# Reading a nanobody interface on a GIY-YIG domain protein

A lone arginine stood among the leucines, alanines and other side chains of this largely helical site. The site belongs to a GIY-YIG domain-containing protein from Alteromonadaceae, and the binder was a nanobody. Every structure and every change in binding described here was predicted by computer, and none was measured.

Target sequence: MAKSITAKGGNTHQRNTNNHWYLYLVENKLGQIYTGITTDPLRRIAQHRGELAGGAKALKGKAPLSYRAIFEVENKSQAAKLECAVKRLSRQQKNAIISKGKLGERHCIKTQFQSKTA

Starting nanobody: QVQLVESGGGLVQAGGSLKVSCAASGRSISEYSVAWFRQAPGKEREFVSGINVFDFTKYADSVKGRFTISRDNTKNTVSLQMDSLKPEDTAVYYCAASRDLAKVSEDPSKYEYWGQGTQVTVSS

Predicted complex (target, then binder):
């Protein structure tokens, strides 16, 4: 009986009719910041790292990749609007979002998507 | 459609302080970049200050260090705290809103929604 693998991956509450949406900022090996949205930040960065299909071309070959910020967003429509707006911000403004850990009134939750085991 | 109403204007002595507020209705102020413009008699409307939906702010050089713009989404307002007022600050102050979430423009033509204005008079 393999109880050592009983840890549940990710979020334990199941989705109802709407997925949770996230806006994220990923830093590549060159220090460049990529803005995106997803329903599953763990899957999304695995895609960007080439561990799964479907990563962004802009991030191909630019590992290591790390999340610098993740923010929960109410729905897909709001996430898409915020993604467009954040992509238009200057690098300095994106750095301010990262250092303050805030996107407007939203607080960064990236630690919820980081493994505690090294 | 958002409607904007300014308030808080009045008569104040030079060196004094005043706070003007822009109340939004019909839509949440959180959906807009908001700017204050002012217009003195016989002059063109000029940019004073603005704030985007992420609370990044911009100020005209003539008011930097004296004026502070802020957004309160729970009260559905944007406010301009004006300190160290000068007679040159005398004007009708207008708030304006744009659907451009990120950019605060100094160009009045970029703003679709406008309030009616509130008079600020600074006496010597």
């Amino acid at each position: 009986m393999a109880k050592s693998i009983t840890a549940k991956g990710g979020n334990t509450h199941q989705r109802n009719t709407n997925n949770h949406w996230y806006l994220y900022l990923v830093e590549n090996k060159l220090g460049q910041i990529y803005t995106g949205i997803t329903t599953d930040p763990l899957r999304r960065i695995a895609q960007h790292r080439g561990e799964l299909a479907g990563g962004a071309k802009a991030l191909k070959g630019k590992a290591p990749l790390s999340y610098r910020a993740i923010f929960e967003v109410e729905n897909k429509s709001q996430a898409a609007k915020l993604e467009c707006a954040v992509k238009r911000l200057s690098r300095q403004q994106k750095n301010a979002i990262i250092s303050k850990g805030k996107l407007g009134e939203r607080h960064c939750i990236k630690t919820q998507f980081q493994s505690k085991t090294a | 459609q958002v409607q904007l109403v300014e308030s808080g204007g009045g008569l104040v002595q030079a060196g004094g302080s005043l706070k003007v507020s822009c109340a939004a209705s019909g839509r949440s102020i959180s959906e807009y970049s908001v700017a204050w413009f002012r217009q003195a008699p016989g002059k063109e409307r000029e940019f004073v200050s603005g704030i985007n939906v992420f609370d990044f702010t911009k100020y005209a050089d003539s008011v930097k260090g004296r004026f502070t713009i802020s957004r309160d989404n729970t009260k559905n307002t944007v406010s301009l705290q004006m300190d160290s007022l000068k007679p040159e600050d005398t004007a009708v102050y207008y708030c304006a809103a744009s659907r451009d979430l990120a950019k605060v423009s100094e160009d009045p033509s970029k703003y679709e929604y406008w309030g009616q204005g509130t008079q600020v008079t600074v006496s010597s």

Numbering runs sequentially along each chain, without an antibody numbering scheme. Each mutant was made from the baseline, the best design up to that point.

## CDR2 and the helical face

The first mutation was N52→R, at a binder asparagine that only grazed target L89. Carrying it, the nanobody was predicted to bind far worse than the starting design, and no reliable complex emerged. A long, charged arginine may be hard to accommodate beside a leucine.

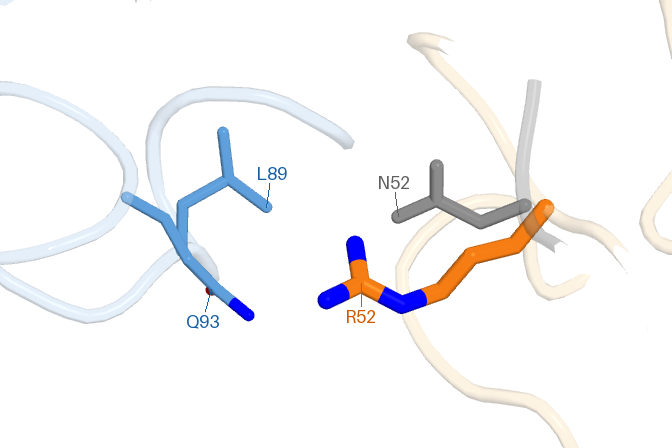
Binder N52→R near target L89 and Q93, with the old side chain gray, the new one orange and target residues blue. Each close-up shows one of several predicted models, with close polar atoms joined by dashes; the text goes by what most predictions agree on, which may be fewer bonds.

Next came F56→T, replacing a binder ring that lay against target L89, Q93, A96 and I97. This seemed to hurt predicted binding severely, again leaving the binder's position uncertain. Threonine is short and partly polar, and probably could not cover that mostly nonpolar surface.

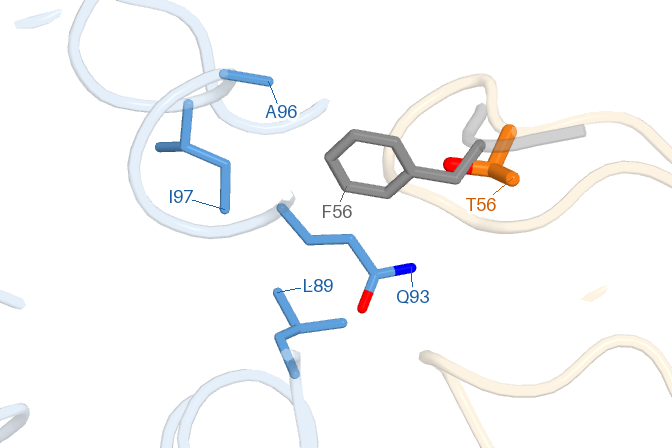
Binder F56→T with target L89, Q93, A96 and I97.

## CDR3 alongside CDR2

In S98→T/L101→M, binder S98 had no lasting target contact, while L101 rested on target A85. The pair appeared favorable to modelled binding and became the baseline. T98 still made no stable contact, but M101 reached target K81 and L82 as well as A85, and framework N73 settled against target E105, already its hydrogen-bond partner. Methionine's flexible reach is a plausible explanation, although neither mutation was tested alone.

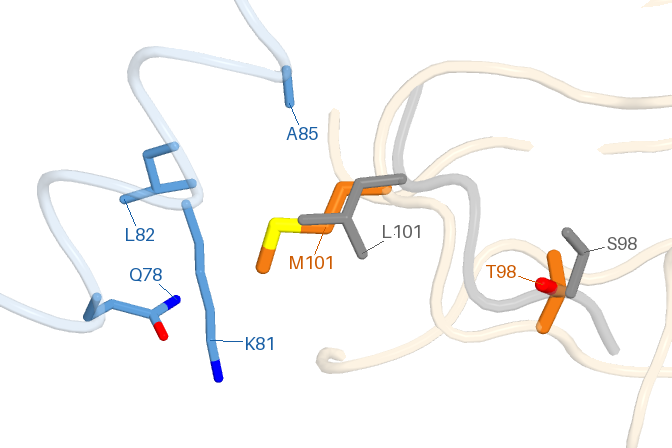
Binder S98→T/L101→M with target Q78, K81, L82 and A85.

F56→A/D100→Y removed both the ring covering target L89, Q93, A96 and I97 and the binder aspartate that formed a salt bridge with target R88. The predicted effect on binding was a large reduction from the baseline, with no dependable binding geometry. Losing either the nonpolar cover or the charge pair could have been responsible.

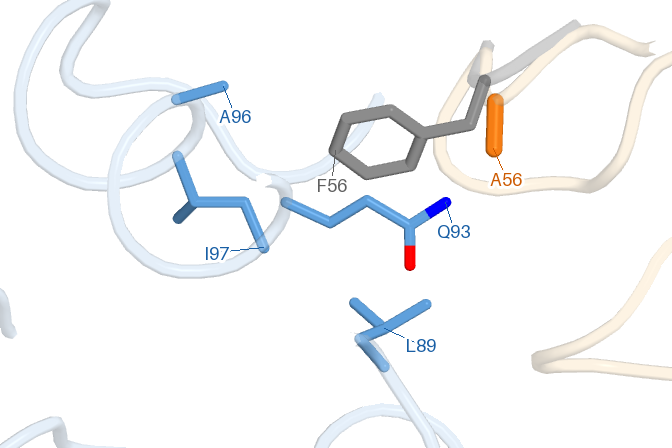
Binder F56→A, laid onto the earlier design's pose, with target L89, Q93, A96 and I97.

V53→I/F54→Y altered neighbors in CDR2. V53 brushed target G104, and F54 nestled among target L82, A85, V86, L89 and L103. Computed affinity fell far below the baseline, and the complex could not be placed with confidence. Tyrosine's hydroxyl may have been unwelcome in such a greasy pocket, but the larger isoleucine could also have contributed.

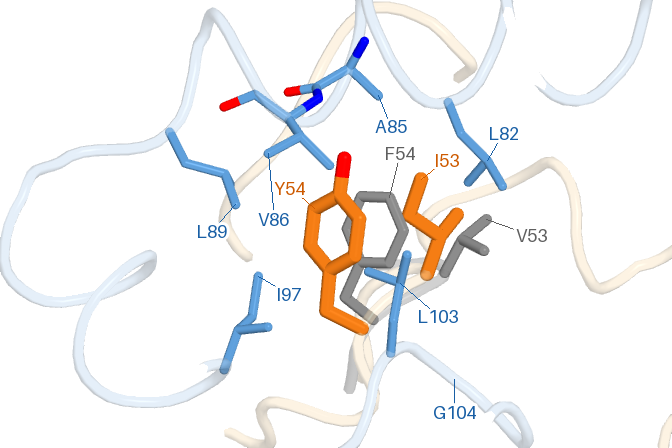
Binder V53→I/F54→Y with target L82, A85, V86, L89, L103 and G104.

K58→N changed a CDR2 lysine that had no consistent contact with the target. With it, the nanobody was predicted to bind about as well as the baseline, which was retained. The asparagine found no partner either, suggesting that this position lay outside the working interface.

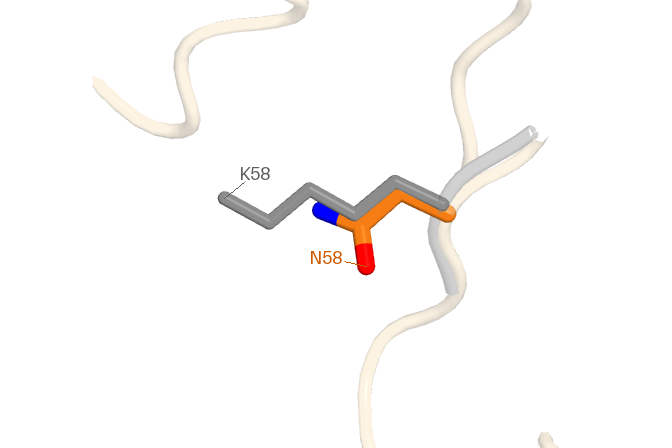
Binder K58→N, with no target residue close enough to be drawn.

F56→T/M101→V shortened the binder ring beside target L89, Q93, A96 and I97, along with the methionine spanning target K81, L82 and A85. The combination seemed very damaging to predicted binding and gave no trustworthy pose. Since F56→T had done as much alone, this mutant said little about valine at 101.

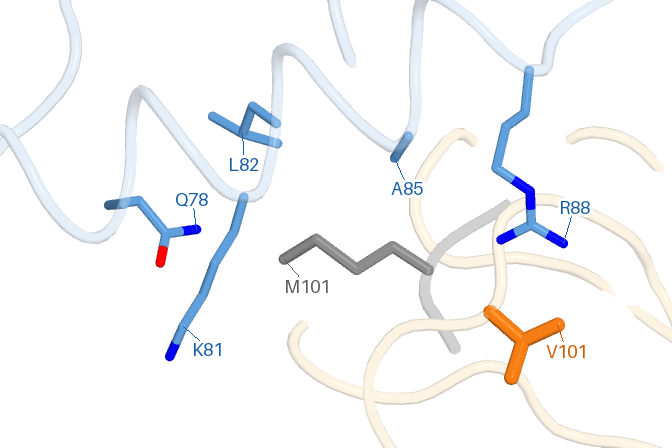
Binder M101→V, laid onto the earlier design's pose, with target Q78, K81, L82, A85 and R88.

V53→S/D100→Y replaced the binder's light touch on target G104 and its salt bridge to target R88. These mutations appeared strongly unfavorable to modelled binding, and no convincing complex formed. Tyrosine cannot supply the negative charge that suits arginine, but with serine introduced too, the loss could not be assigned to position 100.

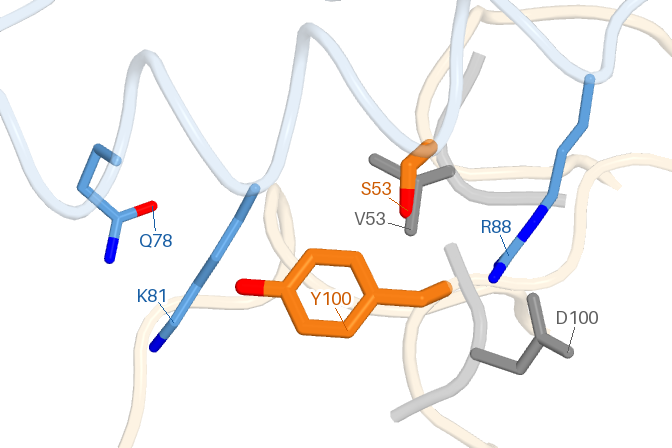
Binder V53→S/D100→Y with target Q78, K81 and R88.

## CDR1 and the CDR2 turn

E31→D/D55→G changed acidic residues in CDR1 and CDR2, neither in steady contact with the target. The predicted effect on binding was an improvement, and the pair joined the baseline. D31 now just reached target Q78, G55 made no lasting contact, and framework N73 lost its hydrogen bond to target E105. These contacts hardly explain the gain. Glycine may have eased the CDR2 turn, or removed a charge unsuited to the neighborhood of E105.

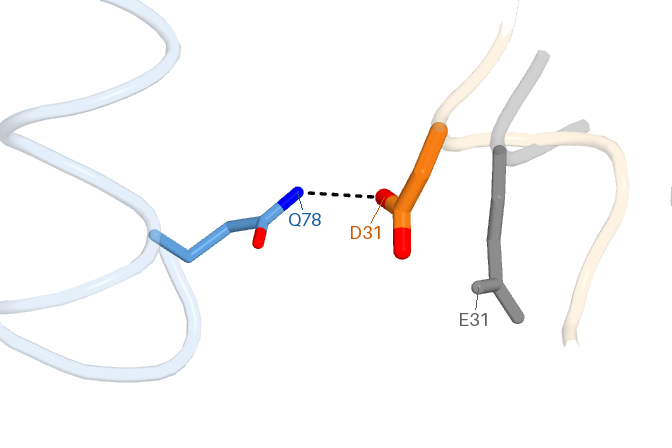
Binder E31→D/D55→G, shown at position 31 with target Q78.

F54→V shrank the binder side chain seated among target L82, A85, V86, L89 and L103. Expected affinity dropped steeply from the baseline, and the binder's placement became unreliable. Valine kept the nonpolar character but was probably too small to fill the pocket.

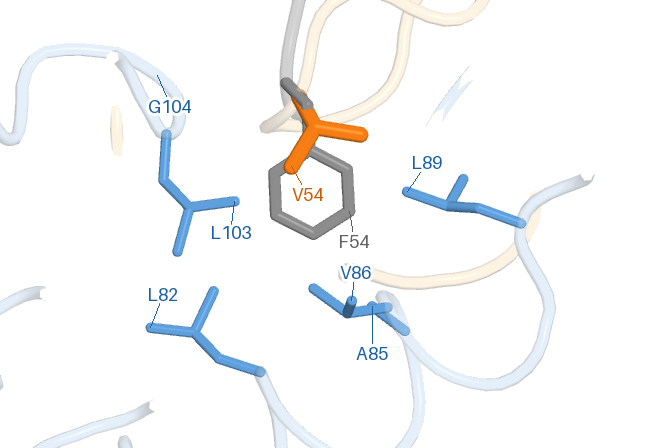
Binder F54→V with target L82, A85, V86, L89, L103 and G104.

V53→L lengthened a binder residue that by now had no regular target contact. Carrying it, the nanobody was predicted to bind far worse than the baseline. L53 made no stable contact either, but binder A102 met target R88, and binder R99 came close to the like-charged target K81. That repulsion may have contributed. Every mutant that replaced V53 had fared badly, so valine may help shape the loop, though only this one isolated the position.

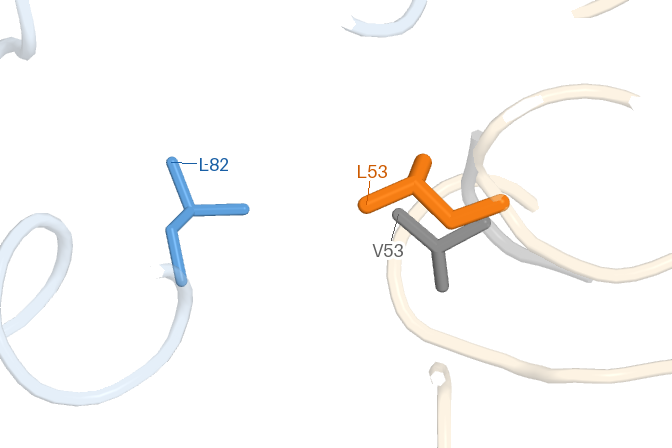
Binder V53→L with target L82.

G55→D/K110→G restored the CDR2 aspartate and removed a CDR3 lysine, at positions without persistent target contacts. The pair seemed to hurt predicted binding, though less drastically, and was dropped. D55 skimmed target G104, while G110 stayed out of contact. The result fitted a preference for glycine at 55, but added flexibility in CDR3 could also explain it.

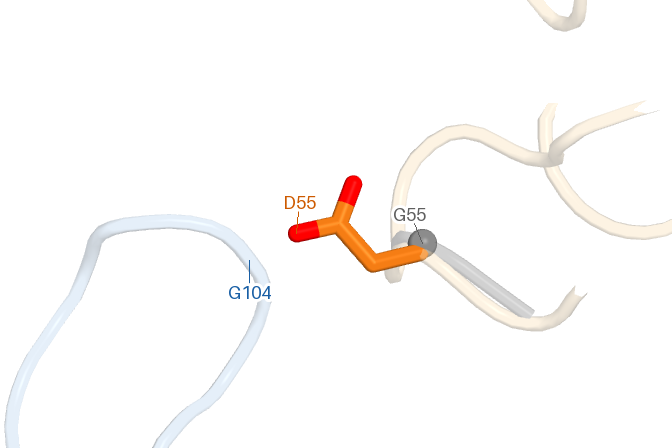
Binder G55→D/K110→G, shown at position 55 with target G104.

## The aromatic pair and its neighbors

F54→Y/F56→V changed both binder rings. F54 sat among target L82, A85, V86, L89 and L103, and F56 at this stage covered target Q93, A96 and I97. The combination appeared highly unfavorable to computed binding, leaving no well-defined complex. A hydroxyl in the pocket and lost bulk beside it were both plausible causes.

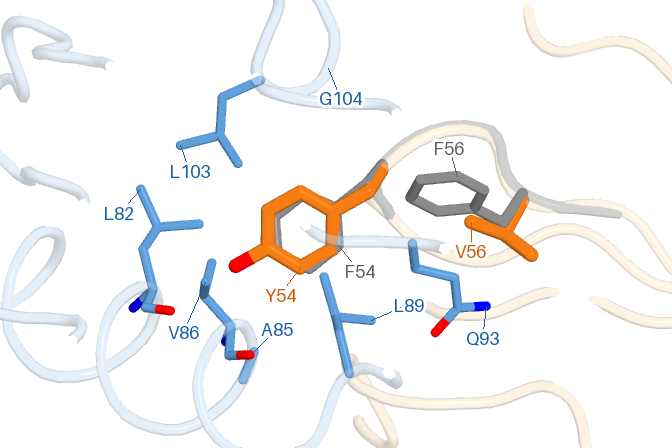
Binder F54→Y/F56→V, laid onto the earlier design's pose, with target L82, A85, V86, L89, Q93 and L103.

D31→N exchanged an acid for an amide where CDR1 lightly touched target Q78. Its predicted effect on binding was a gain, making this mutant the baseline. N31 formed a hydrogen bond with Q78, and binder M101 regained a contact with target L82 that had lapsed. Asparagine can both donate and accept hydrogen bonds, which probably suited the neutral glutamine better than either acid had.

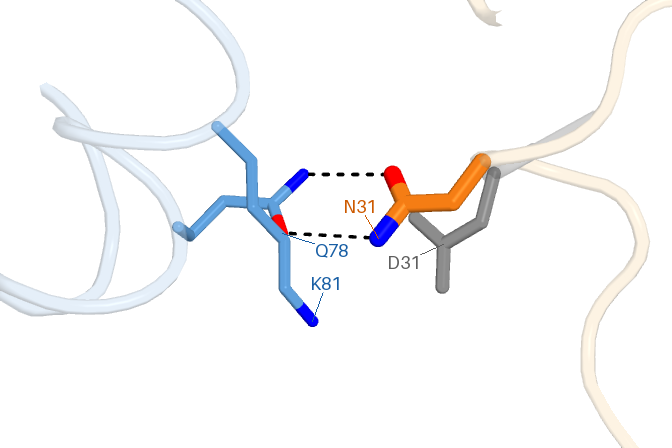
Binder D31→N with target Q78 and K81.

F54→L put a large aliphatic side chain where the binder ring met target L82, A85, V86, L89 and L103. Predicted affinity declined sharply from the baseline. L54 still touched V86, L89 and L103 but missed L82 and A85. Binder M101 also lost L82, although F56 recovered target L89. Like valine, leucine apparently could not span the pocket as the flat ring did.

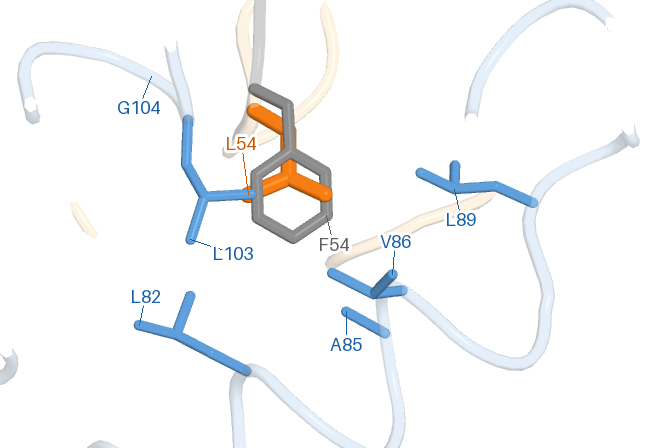
Binder F54→L with target L82, A85, V86, L89, L103 and G104.

A102→V enlarged a CDR3 residue that rested on target A85. With it, the nanobody was predicted to bind better than the baseline, and the mutation was kept. V102 held A85 and extended to target R88 and L89, probably filling spare room beside the leucine and the arginine's hydrocarbon stem. Binder F56 also picked up L89, and N73 gained a backbone hydrogen bond to target E105. In exchange, M101 lost target K81 and L82, and binder D72 approached the like-charged E105.

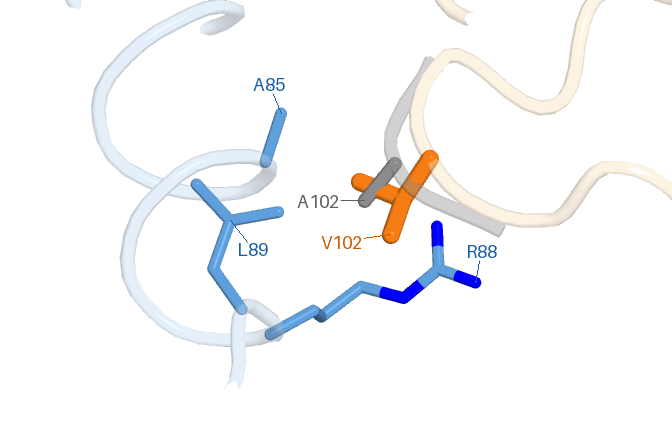
Binder A102→V with target A85, R88 and L89.

## The assembled interface

That mutant was the best design overall, carrying E31→N/D55→G/S98→T/L101→M/A102→V. It was predicted to bind far better than the starting nanobody, with a confidently modelled interface.

Final nanobody: QVQLVESGGGLVQAGGSLKVSCAASGRSISNYSVAWFRQAPGKEREFVSGINVFGFTKYADSVKGRFTISRDNTKNTVSLQMDSLKPEDTAVYYCAATRDMVKVSEDPSKYEYWGQGTQVTVSS

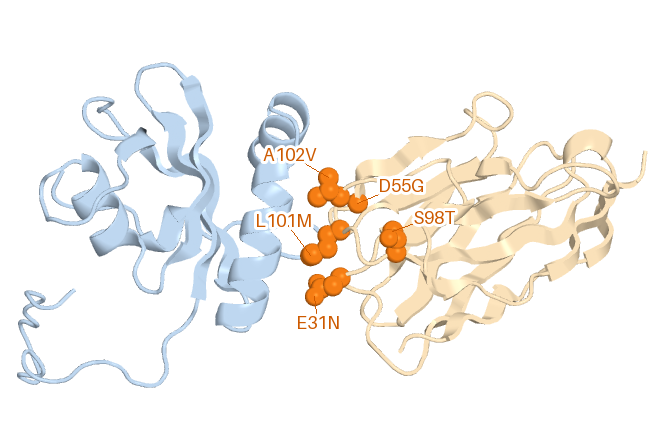
The whole final complex, with the target pale blue, the binder pale orange and side chains that differ from the start as orange spheres.

## What this target wants

The predictions favored phenylalanine at binder position 54, filling the pocket of target L82, A85, V86, L89 and L103, and at 56, covering target L89, Q93, A96 and I97. Around this core they favored valine at 102, against target A85, R88 and L89, and asparagine at 31, hydrogen-bonded to target Q78.

The favored designs also kept binder D100 paired with target R88 and N73 against target E105, although neither role was tested separately. Nonpolar M101 over target A85 was carried forward with T98 and G55, but each arrived in a double mutant, so its own contribution remained uncertain.

The predictions disfavored smaller side chains at binder 54 or 56, arginine at 52, and replacing V53, even with leucine. Tyrosine at 54 or 100 appeared only in poorly faring double mutants and deserves caution, as does a positive charge near target K81.